Reshaping a nanobody against ferredoxin

A phenylalanine on a helix of ferredoxin, our target, offers a broad aromatic face, and our starting nanobody gathers side chains around it. Every complex we discuss is a computer model, and every binding outcome is a prediction drawn from those models.

The target sequence: MDPVYVILTSKPGVFRTEADQGAVDILETYDYAFYGRALAVYCIARLHGDTKLVVTEETPPYVVNRVPSKFLEKFASVEAARKELAHLTRFGSMESTLTLRPGAVAAEH

The starting nanobody: EVQLLESGGGEVQPGGSLRLSCAASGFISNIVLDSWYRQAPGKQREWVSVISRRGITLYAESVKGRFTISRDNAKNTLYLQMSSLRAEDTAVYYCAKSHSYNSISHADYWGQGTLVTVKP

This is the structural model for those sequences.
Amino acid sequence: MDPVYVILTSKPGVFRTEADQGAVDILETYDYAFYGRALAVYCIARLHGDTKLVVTEETPPYVVNRVPSKFLEKFASVEAARKELAHLTRFGSMESTLTLRPGAVAAEH
Amino acid sequence: EVQLLESGGGEVQPGGSLRLSCAASGFISNIVLDSWYRQAPGKQREWVSVISRRGITLYAESVKGRFTISRDNAKNTLYLQMSSLRAEDTAVYYCAKSHSYNSISHADYWGQGTLVTVKP
Repeated sequence: MDPVYVILTSKPGVFRTEADQGAVDILETYDYAFYGRALAVYCIARLHGDTKLVVTEETPPYVVNRVPSKFLEKFASVEAARKELAHLTRFGSMESTLTLRPGAVAAEH
Repeated sequence: EVQLLESGGGEVQPGGSLRLSCAASGFISNIVLDSWYRQAPGKQREWVSVISRRGITLYAESVKGRFTISRDNAKNTLYLQMSSLRAEDTAVYYCAKSHSYNSISHADYWGQGTLVTVKP
């Protein structure tokens, strides 16, 4: 089956997204900031099959939702996902930063 | 500034239909999800339906088969067609927009809500 890539989002203090390690491999993790304020964490991941993401709200009442992976926009390559992520964050103005976290590449071995 | 305004709420008999609209005004960039949520009195807010930028839809199990989300990008308007309404559908309905592909539990912009009441 050809590789399929997705973009996962978490927002610090608002919600976090977790995925089954067997169904999703996190390849790159980016911190997004606007005017120095952390707004989001984006992950480019390889999707190996149908799964559900666990999205947990970080404010009361701490609701947990399961999001089917079929709902996610799919990309044919990491490069396509990177281009989309750059586009997604570009409208935040020139004070936006998208910073690759160290260690994301090491997690692939 | 972004403003979302819901309309189309009202009273309806069980089994009836309503169509909700959500008009967006102001500058909005990088929206990847449009959503409907609802909150019944004394209950937590719950998602009802979402539609992605590419048109993929999800529905809460309680409304699947009865509600249809759609979007008119030219009019910058989101819709919720509700049919076979039941008493448990009584709630304030909110439209919402998000920059996140995977968050159906949180949105970045919210409307003020429109009340739907299903009465005998």

Numbering runs sequentially along each chain, with no antibody scheme. That phenylalanine is target Phe71, contacted by binder Leu33, Val50, Ser52, Ile56 and Leu58. In CDR2, the second binding loop, Arg53 forms salt bridges with target Glu73 and Glu84. In CDR3, Tyr101 and Asn102 lie along the target strand carrying Ile7 and Thr9. Each trial makes replacements in the working design, the best binder so far.

Trial 1 pairs R53F with N102F, and predicted affinity falls sharply. Phenylalanine can reproduce neither the salt bridges of binder Arg53 nor the hydrogen bonds from binder Asn102 to target Thr17 and the Thr9 backbone. Either loss could matter, but the variant has no reliable placement, so we can only infer from the old contacts.

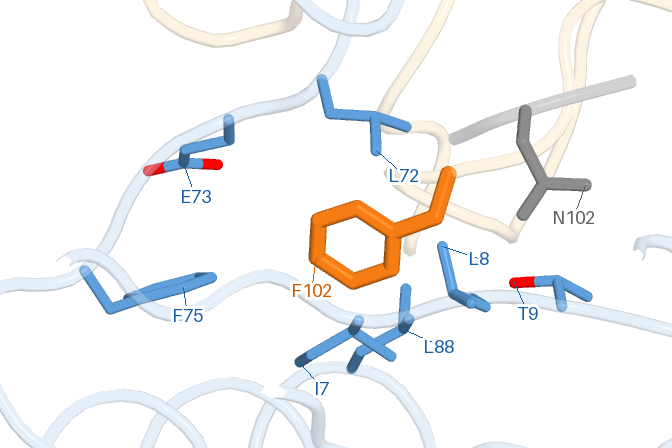
N102F near target Ile7, Leu8 and Thr9, with the old side chain gray, the new one orange and target residues blue. Only one of the repeated predictions is pictured each time, with dashes for its possible hydrogen bonds; a bond that most other predictions lack is treated as absent in the text.

Trial 2 combines R54N, S105G and H106Y, and comes out about level in the prediction. Binder Asn54 still touches target Glu73, Gly105 gives up a hydrogen bond to target Glu57, and Tyr106 adds target Lys11 to its contacts with Val14 and Phe15. Elsewhere, the binder's Ile104 backbone gains a hydrogen bond to target Asn65, while binder Asp108 loses its salt bridge to Lys11. Gains and losses may cancel, and we keep the starting design.

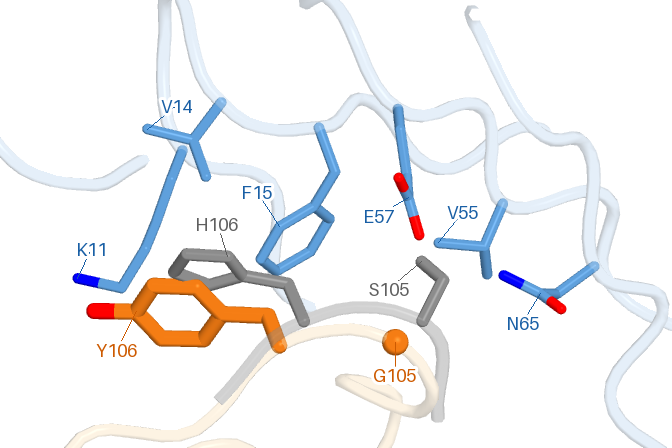
H106Y and S105G with target Lys11, Val14, Phe15 and Glu57.

With N30T, V50W and Y101K, trial 3 is predicted to bind far more weakly. Binder Asn30 originally touches target Leu88, while Tyr101 rests against target Ile7, Glu73 and Glu84, hydrogen bonding to the last. No dependable complex emerges; losing the tyrosine ring or crowding target Phe71 with tryptophan are plausible causes.

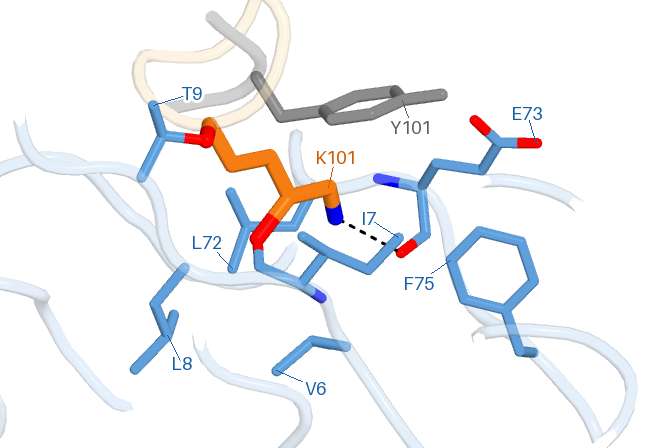
Y101K beside target Ile7, Thr9 and Glu73.

Trial 4, V32M with S100I, comes out behind in the prediction. Binder Val32 in CDR1 only grazes target Leu88, and Ser100 in CDR3 sits against target Thr9. The larger side chains may fit poorly, though their placement is uncertain.

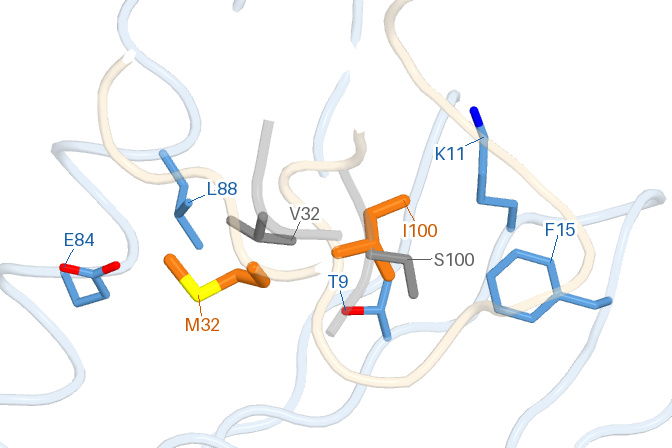
S100I and V32M with target Thr9, Lys11 and Leu88.

In trial 5, S100D and N102L are predicted to diminish binding greatly. Leucine is close to asparagine in size but lacks the amide that bonds to target Thr9 and Thr17, and aspartate brings a charge next door. Without a trustworthy structure, both remain suspects.

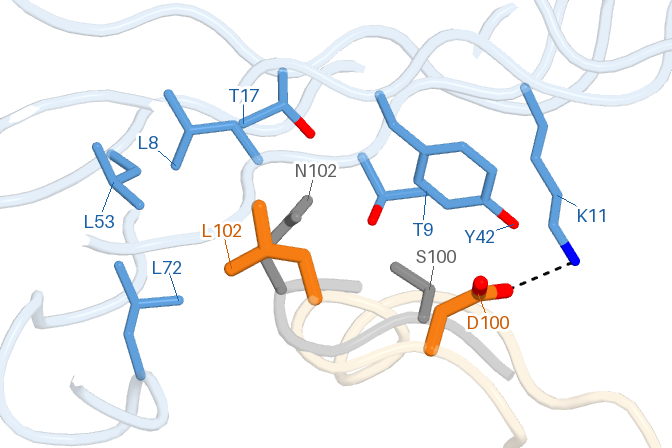
N102L and S100D near target Thr9, Thr17 and Tyr42.

Trial 6 makes R53N and R54Y in CDR2, and predicted affinity drops steeply. The binder loses both positive charges facing the acidic patch of target Glu73 and Glu84. The new contacts are unresolved, but weaker charge pairing is a reasonable guess.

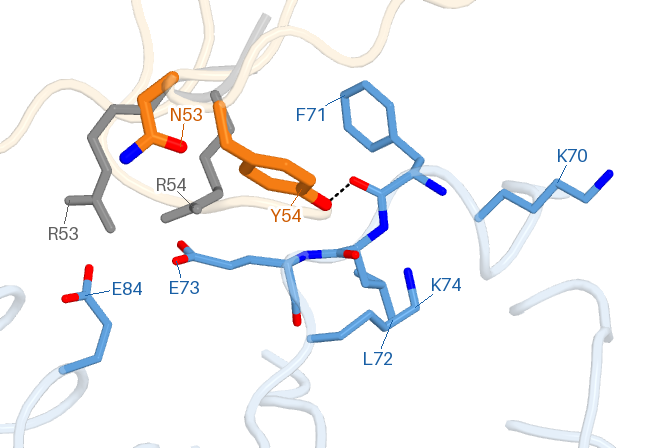
R54Y and R53N with target Glu73, Lys74 and Glu84.

N30L and N102K, in trial 7, are predicted to destabilize the complex severely. Leucine alters the contact with target Leu88, and lysine puts a long, charged chain where a short amide meets target Thr9. That may spoil the strand's hydrogen bonds, although the model settles on no clear arrangement.

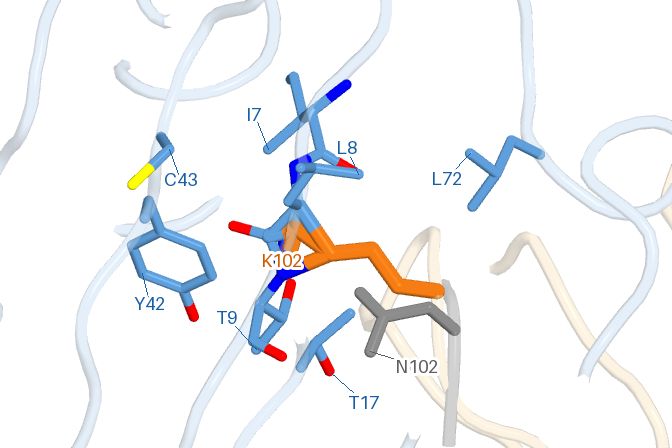
N102K among target Thr9, Thr17 and Tyr42.

Trial 8 brings H99I, Y101R and H106W into CDR3 and lands far behind in the prediction. Binder His99 only brushes target Leu88, His106 lies against target Val14 and Phe15, and Tyr101 bonds to target Glu84. The variant cannot be placed reliably, but as in trial 3, a positive side chain may substitute poorly for tyrosine.

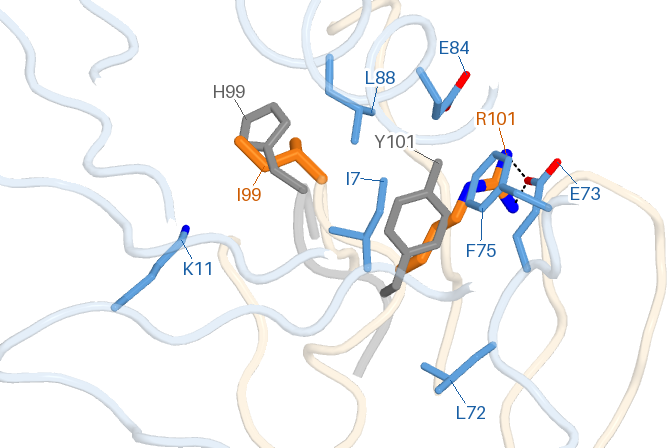
Y101R and H99I with target Ile7, Glu84 and Leu88.

Trial 9 regroups N30T, Y101K and N102L, and is predicted to bind much more weakly. It removes both the ring against target Ile7 and the amide against target Thr9, which may be why no convincing complex forms.

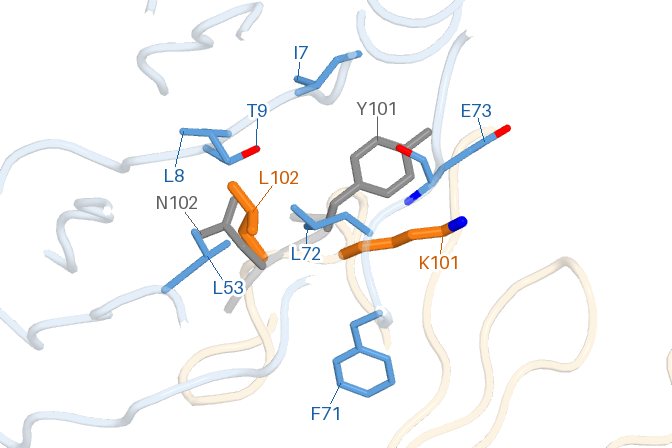
N102L and Y101K beside target Ile7, Leu8 and Thr9.

For trial 10, with N30F, S52M and N102R, predicted affinity falls a long way. Small polar side chains facing target Leu88, Phe71 and Thr9, respectively, all become bulky. The binding geometry is uncertain, so crowding and lost hydrogen bonds are only inferences.

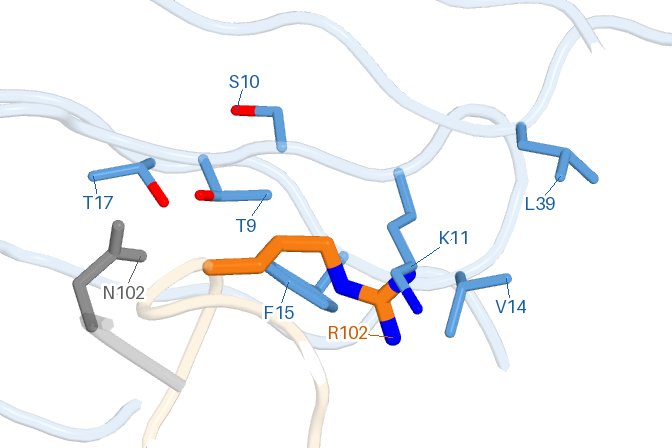
N102R, laid onto the earlier design's pose, near target Thr9, Phe15 and Thr17.

Trial 11 introduces V50M, S103W and D108Q, which are predicted to diminish binding markedly. Neutral glutamine cannot keep the salt bridge to target Lys11, and the other replacements add bulk against target Phe71 and Phe15. No reliable structure separates these possible causes.

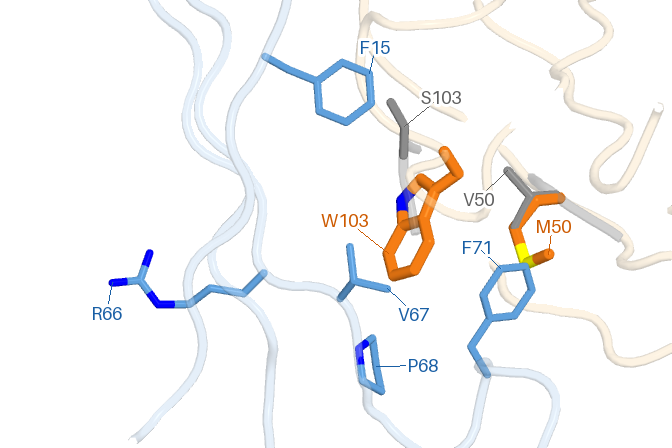
S103W and V50M, overlaid on the earlier design's pose, with target Phe15, Pro68 and Phe71.

Trial 12 combines D34S, S103A and H106Y, and comes out ahead in the prediction. Binder position 34, in CDR1, has no lasting target contact before or after. Position 103 trades target Phe15 for Phe71, a reasonable partner for alanine's methyl group, and Tyr106 keeps histidine's contacts with target Val14 and Phe15.

Elsewhere, binder Asn30 gains a hydrogen bond to target Tyr32, and the backbones of binder His99 and Tyr101 bond to target Tyr42 and Thr9, respectively. Binder Arg53 and Tyr101 let go of target Glu73, and Asn102 of target Leu8. The loops may be seating better, though no single replacement can take the credit. All three enter the working design.

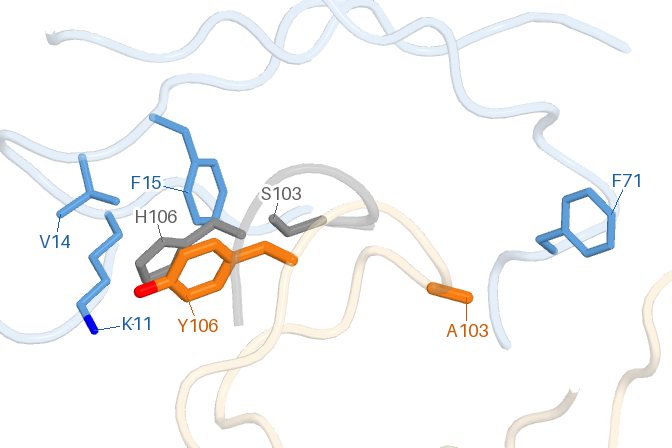
H106Y and S103A with target Val14, Phe15 and Phe71.

Trial 13, I31W with R53Q, is predicted to bind more weakly. Binder Ile31 skims target Leu88, whereas tryptophan finds no steady partner. Arg53 pairs with target Glu84 and leans on His87, whereas glutamine only grazes that helix. The lost salt bridge is the likelier cause.

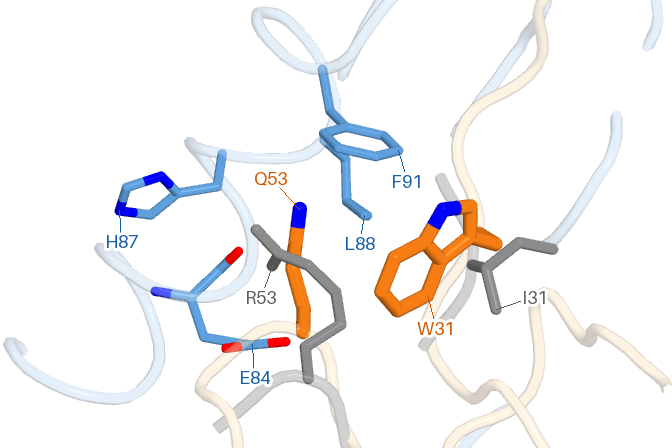
R53Q and I31W near target Glu84, His87 and Leu88.

In trial 14, S100Y, I104H and Y106F are predicted to destabilize the complex greatly. The binder gains a large ring beside target Thr9, turns more polar against the hydrophobic target Val67 and Phe71, and loses a hydroxyl near target Phe15. Any could contribute, since the new arrangement is undetermined.

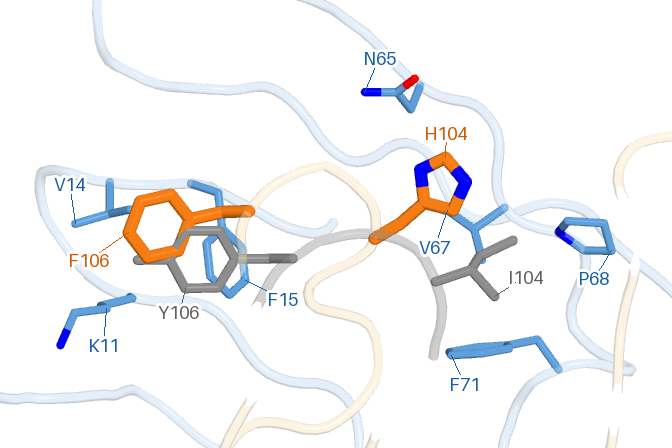
Y106F and I104H with target Val14, Phe15, Val67 and Phe71.

Trial 15 makes I28L and I104V, and predicted affinity rises. Binder position 28, in CDR1, has no steady contact either way. The shorter Val104 keeps target Phe71 but releases Val67, while binder His99 gains contact with target Leu39. CDR3 may settle more comfortably, but the contacts do not clearly explain the gain. Both replacements join the working design.

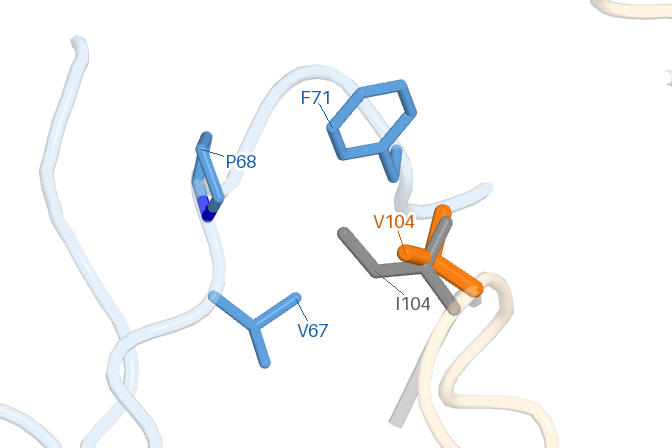
I104V beside target Val67, Pro68 and Phe71.

With R54Y, S100W and Y101W, trial 16 comes out far behind in the prediction. Binder Tyr54 hydrogen bonds to target Glu73 but loses arginine's salt bridge there and its bond to the target Lys74 backbone. Trp100 reaches beyond target Thr9 to Tyr32, Ala40 and Tyr42, while Trp101 loses the hydrogen bonds to target Thr9 and Glu84. The binder shifts, gaining contacts with target Leu88 and Phe91, but its Phe27, Asn30 and Trp47 part from target Phe34, Tyr32 and Phe71. Bulk apparently displaces a better fit.

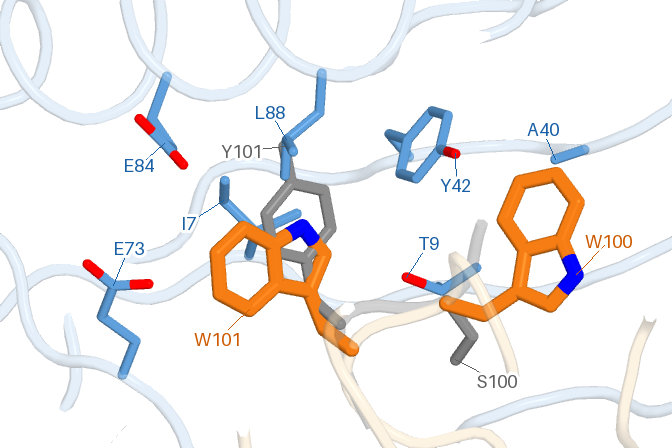
Y101W and S100W among target Ile7, Thr9, Tyr42 and Glu84.

Trial 17 tries S52H, I56Y and Y101M, and predicted affinity falls heavily. In the working design, Ser52 hydrogen bonds to target Glu73 and Ile56 rests against it. Rings may crowd that glutamate, and methionine lacks tyrosine's hydroxyl for target Glu84, but the model offers no firm placement to check.

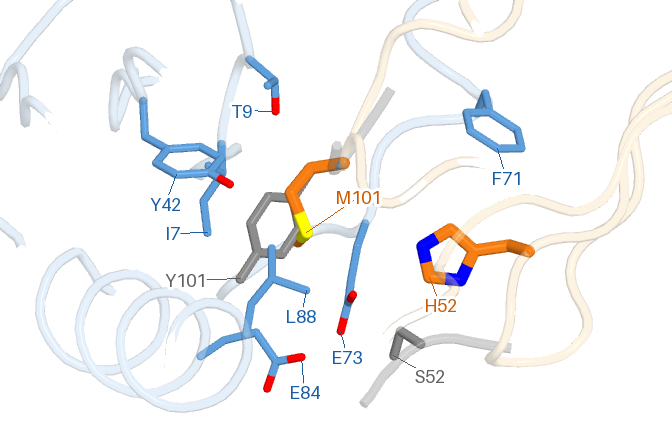
Y101M and S52H with target Ile7, Glu73 and Glu84.

Trial 18, carrying R53G, S100D and Y106W, is predicted to bind far more weakly. Binder Gly53 abandons target Glu84 and His87, and Trp106 keeps target Val14 and Phe15 but loses Lys11. Binder Asp100 gains a salt bridge to that lysine and a hydrogen bond to target Tyr42. Yet the binder shifts, shedding the same Phe27, Asn30 and Trp47 contacts as in trial 16. Attractive local bonds seem unable to repay the wider losses.

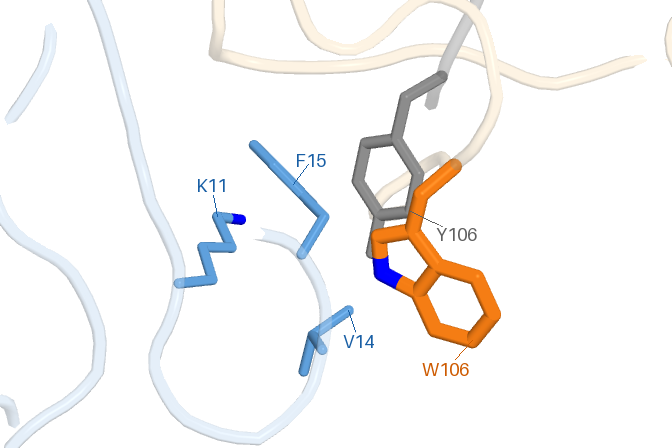
Y106W near target Lys11, Val14 and Phe15.

The best design overall is that of trial 15, carrying I28L, D34S, S103A, I104V and H106Y. It is predicted to bind far more tightly than the start, with a confidently modelled interface.

Its sequence: EVQLLESGGGEVQPGGSLRLSCAASGFLSNIVLSSWYRQAPGKQREWVSVISRRGITLYAESVKGRFTISRDNAKNTLYLQMSSLRAEDTAVYYCAKSHSYNAVSYADYWGQGTLVTVKP

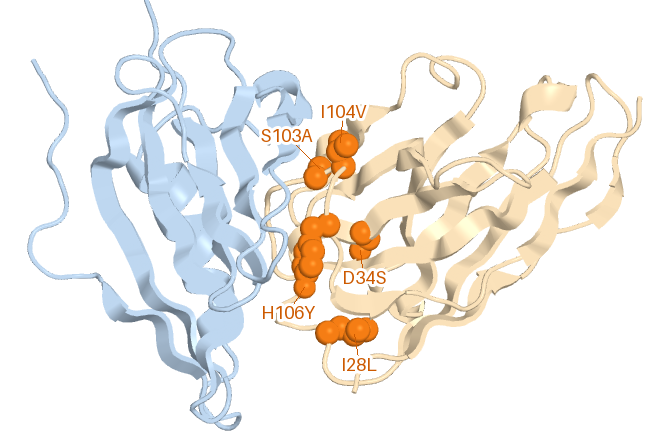
The whole final complex, with the target pale blue, the binder pale orange and side chains that differ from the start as orange spheres.

So what does this ferredoxin want? The predictions favor binder Tyr101, with its ring against target Ile7 and Tyr42 and a hydrogen bond to Glu84, beside the short amide of Asn102, bonded to target Thr9 and Thr17. They favor complementary charges: binder Arg53, Arg54 and Asp108 opposite target Glu84, Glu73 and Lys11, respectively. Target Phe71 takes hydrophobic cover from binder Trp47, Leu58 and Val104, while binder Tyr106 covers target Val14 and Phe15. Small polar side chains at binder 30 and 52 supply hydrogen bonds to target Tyr32 and Glu73.

The predictions also favor keeping binder positions 100 and 103 small, and disfavor replacing Arg53, Tyr101 or Asn102. Because replacements always come in groups, these preferences are inferences, but they point toward modest adjustments around an intact polar core and away from added bulk within it.